The surface this nanobody covers is formed by a strand near the target's N-terminus, the loop residues on either side of it, and neighbouring helices that mix hydrophobic and charged side chains. The target is an addiction module toxin of the RelE/StbE family from Methanococcus.

Target sequence: MSDMKLAIRDKRVQKKLQKIFKKDKVHGDAIDSALDKILEYPNRGIPMTGELAGFRHLHVYDSFVILYFVDEVNNVIYIDNYGHHDEMYSWNDKMKKSKK

Starting nanobody: QLQLVETGGGLVKPGGSLRLSCVVSGFTIYRYIMAWVRQAPGKELEWVSSIKVLLNLPYYEDSVKGRFTISTDNAKNTLYLQMSSLKPEDTAVYYCARSTDVDSVGGVDHWGQGTQVTVSS

This is the structural model for those sequences.
């Protein structure tokens, strides 16, 4: 619990979030609140299935979601994507292709 | 116990450079907004720069944009302010801070003890 760290390992995700925080304070504040919730209880998000098995997602603002992975061995929570809920199908499909 | 310890201040000529460091203990900077705030002689506290550490997203007060760079070394739990093209009006005590917002003094909830920067001929 309490010693978990947040990290972003994909520069594209980092830049996407930076743009939101620079241009939309309300949306940025919602993301911050969601990050606090993930740190408070890492298993709060809904488990993913299929090619994204092992990841979780948490709803944030309107129809947006955070995709994240809890690495309990290293005590790190990776924020691995952010986007509209409808994009989750695309995220799963990209993972499927990379495994083939 | 939370500690923020600034180093790197000193006397420098106009046009010169300094790098301030702030070693943080008692919490991990990665989830927080970290900031530099300064106070010139006889003046009020002035927010200088902040960074949302997780996002590596910096913010700067207009008068320091292009001259100052805020950064972190997350492995060392350390905040930096690289100052270049220094001017006499940059003379101040510089404080490392943890904040609840990105661009004000009012959001600061933890302070370091400060380090003096003097820019003079």
């Amino acid at each position: 619990m309490s010693d978990m760290k947040l990290a972003i390992r994909d520069k594209r995700v980092q830049k996407k979030l930076q743009k939101i925080f620079k241009k939309d304070k309300v949306h940025g504040d919602a993301i911050d609140s969601a990050l606090d919730k993930i740190l408070e209880y890492p298993n709060r998000g809904i488990p993913m299935t299929g090619e994204l098995a092992g990841f979780r997602h948490l709803h944030v603002y309107d129809s947006f979601v955070i995709l994240y992975f809890v690495d309990e061995v290293n005590n790190v929570i990776y924020i691995d994507n952010y986007g509209h809920h409808d994009e989750m199908y695309s995220w799963n499909d990209k993972m499927k292709k990379s495994k083939k | 116990q939370l500690q923020l310890v600034e180093t790197g201040g000193g006397l420098v000529k106009p046009g010169g450079s300094l790098r301030l460091s702030c070693v943080v203990s008692g919490f991990t900077i990665y989830r927080y907004i970290m900031a530099w705030v300064r106070q010139a002689p006889g003046k009020e506290l002035e927010w200088v720069s902040s960074i949302k550490v997780l996002l590596n997203l910096p913010y700067y007060e207009d008068s320091v944009k292009g001259r100052f760079t805020i950064s972190t070394d997350n492995a060392k739990n350390t905040l930096y302010l690289q100052m270049s093209s220094l001017k006499p009006e940059d003379t101040a005590v510089y404080y490392c801070a943890r904040s609840t917002d990105v661009d004000s003094v009012g959001g600061v909830d933890h302070w370091g003890q400060g380090t003096q920067v003097t820019v003079s001929s």

Nothing here was measured in an experiment: every structure and every effect on binding is a computational prediction. Residues are numbered sequentially along each chain, without an antibody numbering scheme. The binder begins with its CDR1 and CDR2 loops against the target, and each trial is made from, and compared with, the best design so far, called the incumbent.

Binder Arg31, in CDR1, rests against Leu39 on a target helix. What does the swap R31V do?

Predicted binding is weaker, and the starting design remains the incumbent. The variant cannot be placed reliably on the target, so its contacts are unknown. Valine may be a poor fit because it is branched close to the backbone and has no polar group to offer.

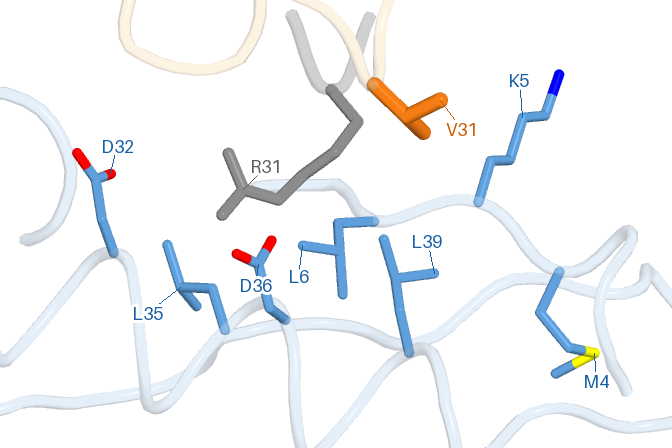
R31V is shown near target Leu6, Asp36 and Leu39, with the old side chain in gray, the new one in orange and target residues in blue. These views use one predicted model apiece and draw its polar contacts as dashes; the description keeps to bonds found in a majority of the models.

Next door, binder Tyr30 lies against Leu6 and Ala7 of the target strand. How does Y30L fare?

The result is a predicted loss, with no dependable bound arrangement. A hydrophobic side chain is apparently not enough here, even though the target residues beside it are nonpolar.

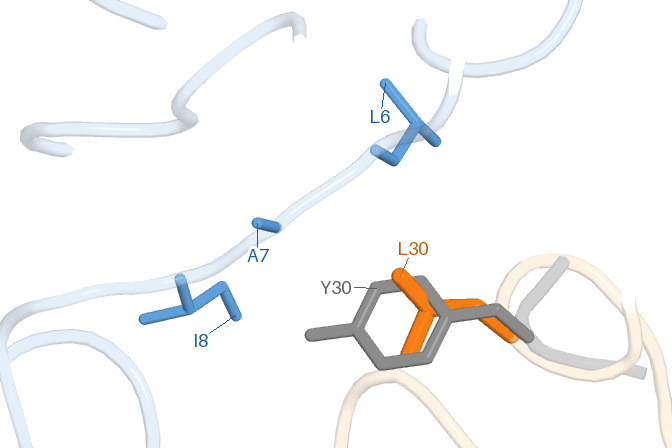
Y30L is shown beside target Leu6, Ala7 and Ile8.

In CDR2, binder Leu57 leans on Gln18 and Lys22 of a target helix. What follows from L57N?

Predicted affinity decreases sharply, and the binder's position becomes uncertain. Glutamine and lysine have polar tips but hydrocarbon stems, which a leucine can cover. Asparagine, similar in shape but polar, probably covers them poorly.

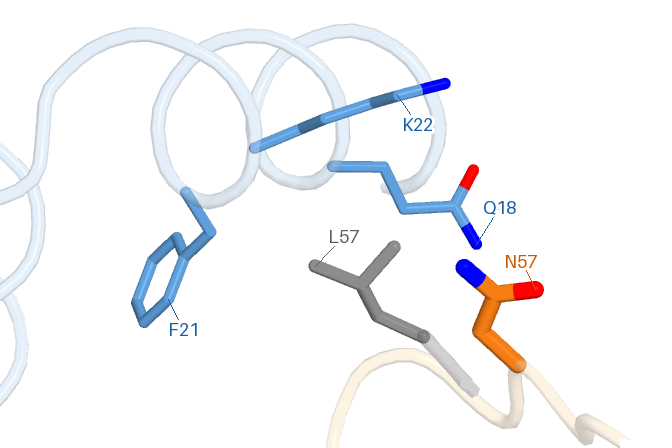
L57N is shown with target Gln18, Phe21 and Lys22.

Proline is nonpolar, like the binder's Leu57. How does L57P do in that spot against target Gln18 and Lys22?

It brings a large predicted loss and leaves no trustworthy complex to inspect. Proline's ring has little reach, restricts the backbone and removes an amide hydrogen, so it may both give up the contact and distort CDR2.

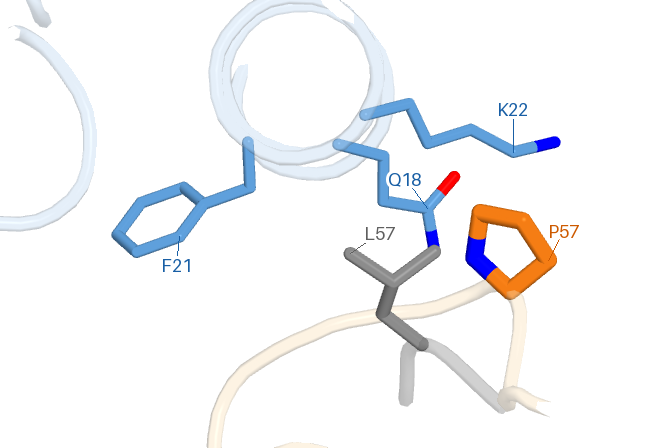
L57P is laid onto the earlier design's pose, beside target Gln18, Phe21 and Lys22.

Y30R puts a positive charge where the binder's tyrosine meets target Leu6 and Ala7. What is the effect?

Predicted binding is much weaker, and the new contacts cannot be assigned. One possibility is that a long cationic side chain is hard to accommodate beside a strand that carries the target's Lys5.

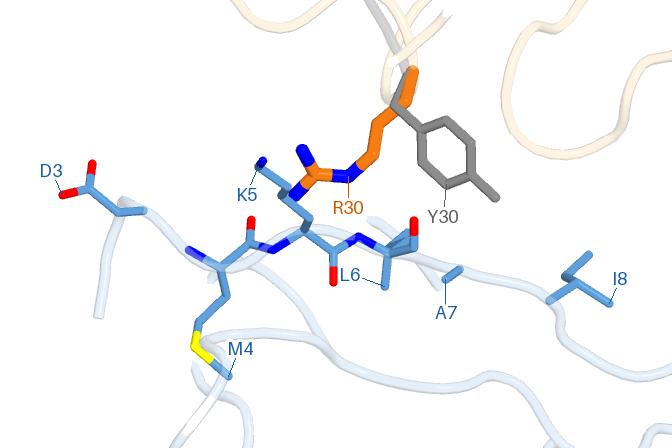
Y30R is laid onto the earlier design's pose, along the target stretch from Asp3 to Ile8.

Suppose the arginine goes to binder position 57 instead, replacing the leucine that touches target Gln18 and Lys22. How does L57R compare?

The modelled interface deteriorates badly, with no clear placement of the binder. Arginine has a hydrocarbon stem, but its charged end would sit near target Lys22, and repulsion could outweigh any packing.

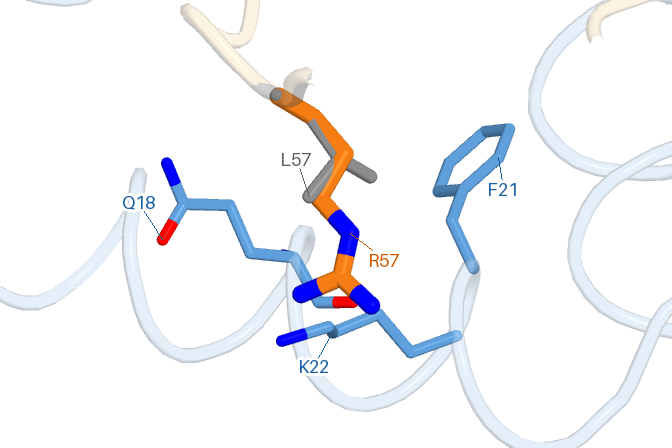
L57R is laid onto the earlier design's pose, with target Gln18, Phe21 and Lys22.

Binder Leu54 contacts target Leu6, Ala7 and Ile8, and binder Leu55 contacts target Leu17 and Phe21; their backbones hydrogen-bond to target Gln14 and Gln18, respectively. What happens when L54Y and L55Y are combined with L57T, which replaces the leucine on target Gln18 and Lys22?

Predicted binding is greatly reduced, so the starting design is still the incumbent. No reliable complex emerges. The tyrosines may crowd the site and threonine may cover too little of the helix, but this trial cannot divide the blame among the swaps.

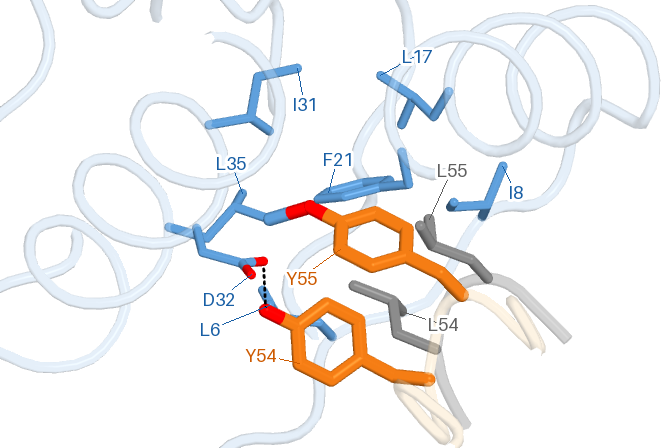
L54Y and L55Y are shown among target Leu6, Ile8, Leu17, Phe21 and Leu35.

Binder Lys52, in CDR2, lies against target Phe21 and forms a salt bridge with target Asp32. What comes of K52R?

Predicted affinity increases, and K52R is carried forward. Arg52 keeps the same partners. Its flat guanidinium group may pair better with the carboxylate and sit better against the aromatic ring than lysine's amine does. Elsewhere, binder Tyr30 trades target Ala7 for Lys5, and binder Leu54 loses its backbone hydrogen bond to target Gln14. The lost contacts reappear in later models, so these shifts deserve little weight.

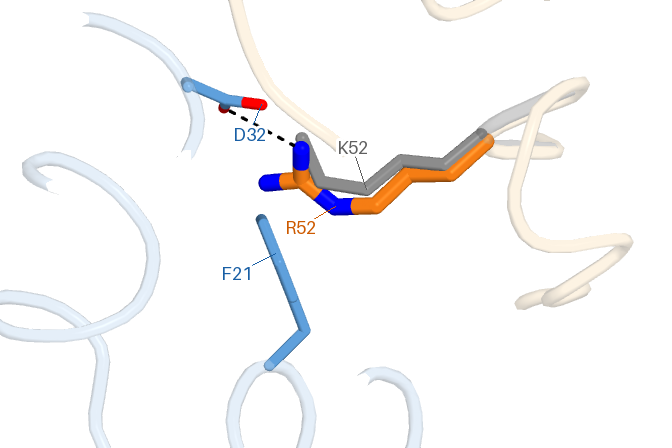
K52R is shown with target Phe21 and Asp32.

In this incumbent, binder Arg31 makes a salt bridge with target Asp36 as well as touching Leu39. Where does R31N lead?

It gives a predicted gain and joins K52R in the incumbent. Asn31 gives up the salt bridge, stays against target Leu39, and hydrogen-bonds to the backbone of target Met4 and Leu6. A short amide fixed to the main chain is plausibly worth more than a flexible charge pair. This would also fit the result for valine, whose side chain can form neither.

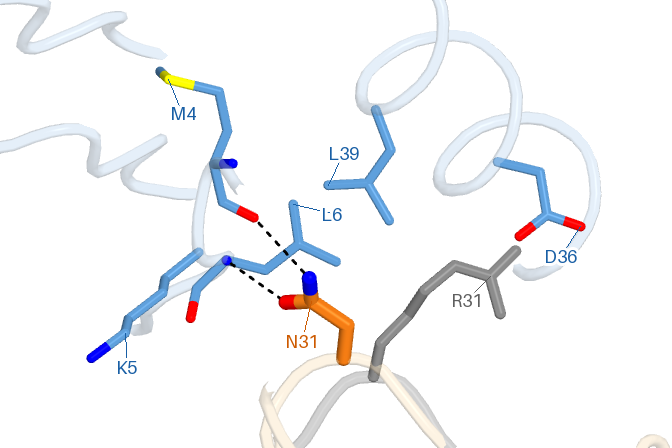
R31N is shown with target Met4, Lys5, Leu6, Asp36 and Leu39.

Binder Leu55 sits on target Leu17 and Phe21, with its backbone bonded to target Gln18. What does an amide do here, in L55Q?

Predicted binding is far weaker. Gln55 retains the backbone bond and the contact with Phe21 but loses Leu17. Binder Leu54 picks up target Leu35, and the backbone of binder Asn56 bonds to target Gln18, yet these additions do not compensate. The likely cost is a polar group placed on a hydrophobic patch.

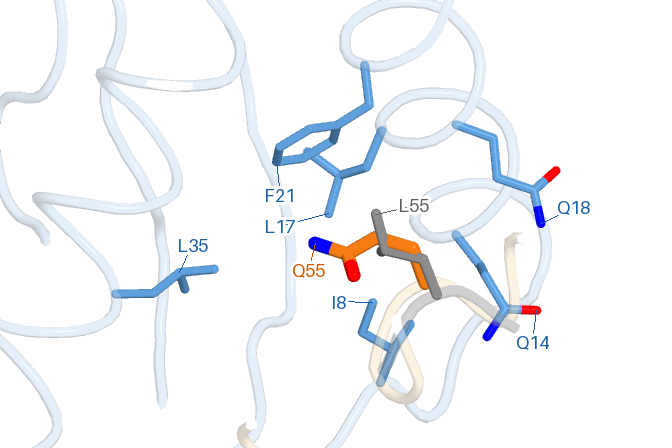
L55Q is shown with target Gln14, Leu17, Gln18 and Phe21.

R52D reverses the charge of the binder residue that touches target Phe21 and pairs with target Asp32. How does the design respond?

There is a large predicted loss, and the binder finds no well-defined position. Aspartate would bring a negative charge toward Asp32 and is probably too short to cover Phe21.

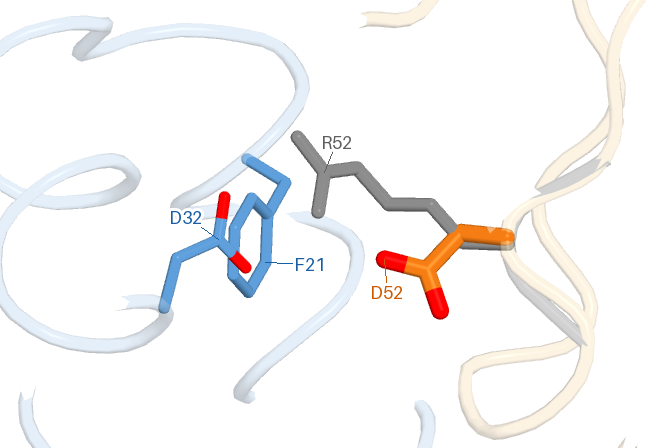
R52D is laid onto the earlier design's pose, near target Phe21 and Asp32.

L54V shortens the binder side chain that spans target Leu6, Ala7 and Ile8, at a residue whose backbone bonds to target Gln14. What difference does it make?

Predicted affinity decreases steeply, and the structure is too uncertain to yield contacts. Valine is still hydrophobic, but it is a carbon shorter and branches earlier, which suggests that reach and shape matter at this position.

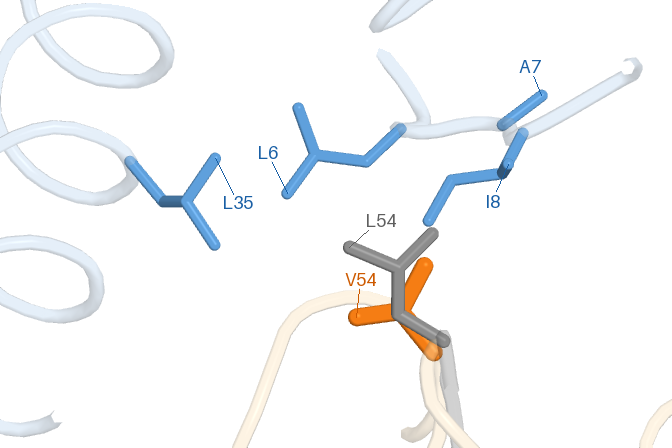
L54V is shown with target Leu6, Ala7, Ile8 and Leu35.

Binder Tyr30 lies on target Leu6 and Ala7 in the incumbent. What happens when Y30S exchanges its ring for a small polar side chain?

Predicted binding is greatly improved, and Y30S is kept alongside R31N and K52R. Ser30 touches target Lys5 instead of Leu6 and Ala7, a change that does not itself explain so large a gain. A small residue may let CDR1 settle against the strand more comfortably than tyrosine, leucine or arginine would, although the latter two were tried before Asn31 and Arg52 were present.

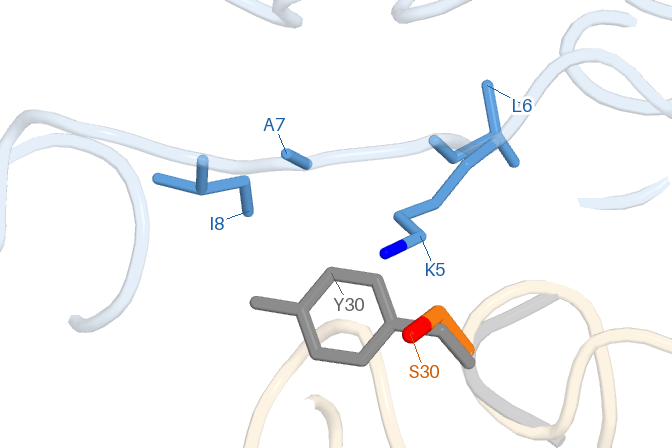
Y30S is shown beside target Lys5, Leu6, Ala7 and Ile8.

Binder Arg52 has both an aromatic partner, target Phe21, and a charged one, target Asp32. How does the nonpolar swap R52L turn out?

The modelled interface deteriorates severely, leaving no credible binding geometry. Leucine could in principle touch the ring, but it cannot form the salt bridge. Taken with lysine, arginine and aspartate, this points to a need for a long, positively charged side chain.

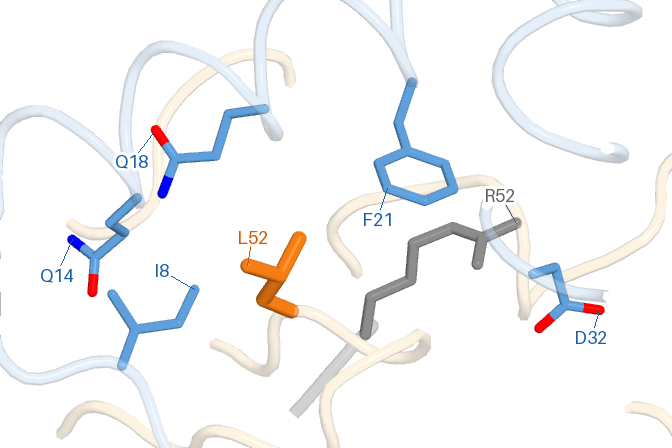
R52L is shown with target Gln18, Phe21 and Asp32.

Binder Thr28 in CDR1 touches target Lys5, binder Asn56 in CDR2 bonds through its backbone to target Gln18, and binder Ser104 in CDR3 has no consistent contact with the target. What is the combined effect of T28F, N56D and S104T?

Predicted binding is stronger, and all three swaps enter the incumbent. Phe28 reaches target Met4 as well as Lys5, Asp56 keeps the backbone bond, and Thr104 still has no regular partner. The ring's added packing is one plausible source of the gain, and a negative charge near a lysine-rich target helix is another. No swap is tested alone, so none can be given the credit.

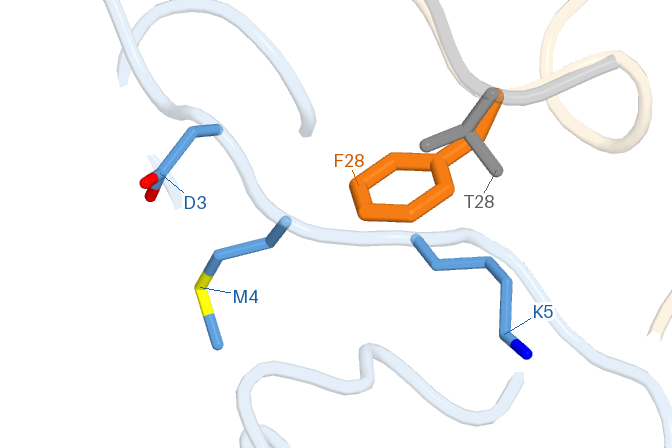
T28F is shown with target Asp3, Met4 and Lys5.

Binder Leu54 still covers target Leu6, Ala7 and Ile8 and bonds through its backbone to target Gln14. What does L54R bring?

Predicted binding is sharply reduced. The binder adopts a different pose, in which Arg54 touches target Leu6, forms salt bridges with target Asp32 and Asp36, and hydrogen-bonds to the backbone of Asp32. The charge seems to be satisfied at the expense of the original hydrophobic fit, so new salt bridges need not signal a better design.

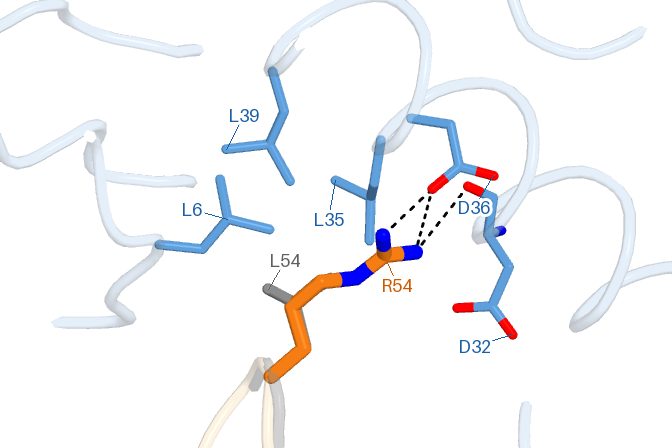
L54R is shown with the old binder laid onto the new pose, near target Leu6, Asp32, Leu35 and Asp36.

L54F offers target Leu6, Ala7 and Ile8 an aromatic ring in place of that same binder leucine. How is it received?

Predicted affinity decreases, though less severely than with valine or arginine. Phe54 keeps Leu6 and Ile8 and reaches target Leu35, but loses Ala7 and the backbone bond to target Gln14. Binder Leu55 now makes a backbone bond to Gln14 and touches Ile8, while binder Asn31 loses its packing against Leu6. The ring appears to suit the chemistry of the site but to fit only by displacing its neighbours.

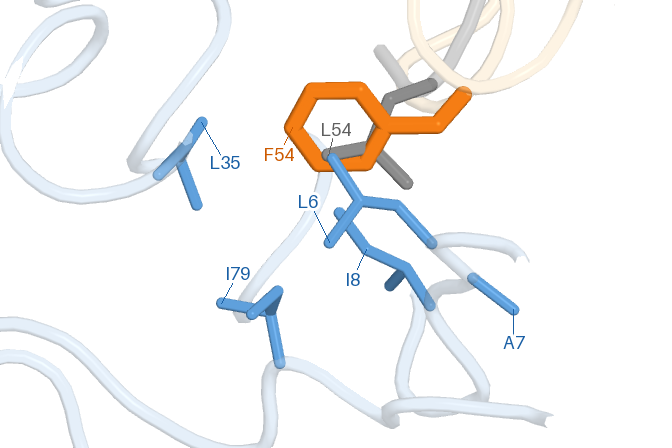
L54F is shown with target Leu6, Ala7, Ile8, Leu35 and Ile79.

Binder Leu55 meets target Leu17 and Phe21 and bonds through its backbone to target Gln18. What does an unbranched side chain do there, in L55M?

Predicted binding is essentially unchanged, and the incumbent keeps its leucine. Met55 preserves those contacts and also lies against Gln18, while binder Leu54 loses its backbone bond to target Gln14. Since methionine is tolerated and the similarly sized glutamine is not, nonpolar character seems to matter more here than exact shape.

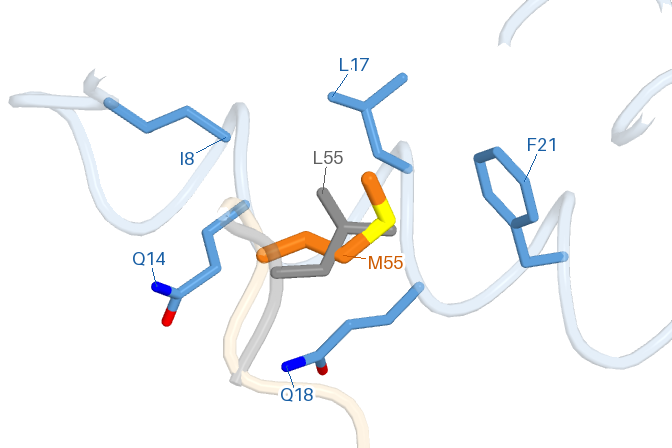
L55M is shown with target Ile8, Gln14, Leu17, Gln18 and Phe21.

The best design of the series carries T28F, Y30S, R31N, K52R, N56D and S104T. Its predicted binding is much stronger than that of the starting design, and its interface is modelled with confidence.

Its sequence is: QLQLVETGGGLVKPGGSLRLSCVVSGFFISNYIMAWVRQAPGKELEWVSSIRVLLDLPYYEDSVKGRFTISTDNAKNTLYLQMSSLKPEDTAVYYCARSTDVDTVGGVDHWGQGTQVTVSS

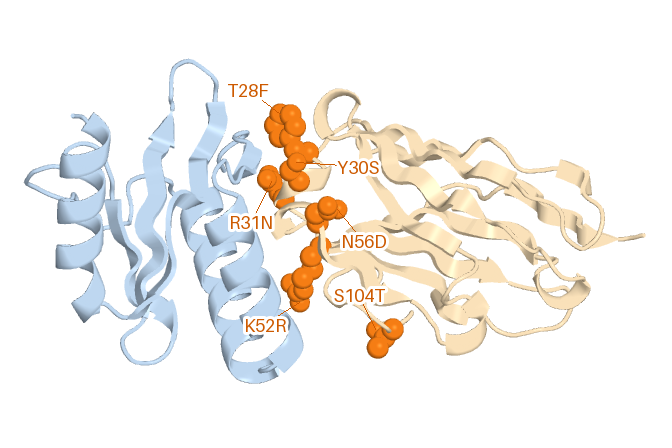
The whole final complex is shown with the target in pale blue, the binder in pale orange and the side chains that differ from the start as orange spheres.

Against this target, the predictions favor a hydrophobic CDR2 flanked by a positive charge. Binder position 54 does best with leucine on target Leu6, Ala7 and Ile8; position 55 takes leucine or methionine on target Leu17 and Phe21; and position 57 prefers leucine across target Gln18 and Lys22. The loop's backbone adds hydrogen bonds to target Gln14 and Gln18. At binder position 52, arginine is favored over lysine for touching target Phe21 while pairing with Asp32.

In CDR1, the predictions favor a small serine at position 30 and an asparagine at 31 that can bond to the backbone of target Met4 and Leu6. Binder Phe28, lying on target Met4 and Lys5, is supported only together with Asp56 and Thr104, and CDR3 makes no persistent contact. The changes to avoid, on these predictions, are a bulky residue at binder position 30, valine at 31, loss of the positive charge at 52, a shorter, larger or charged side chain at 54, a polar one at 55, and a polar residue, a positive charge or proline at 57.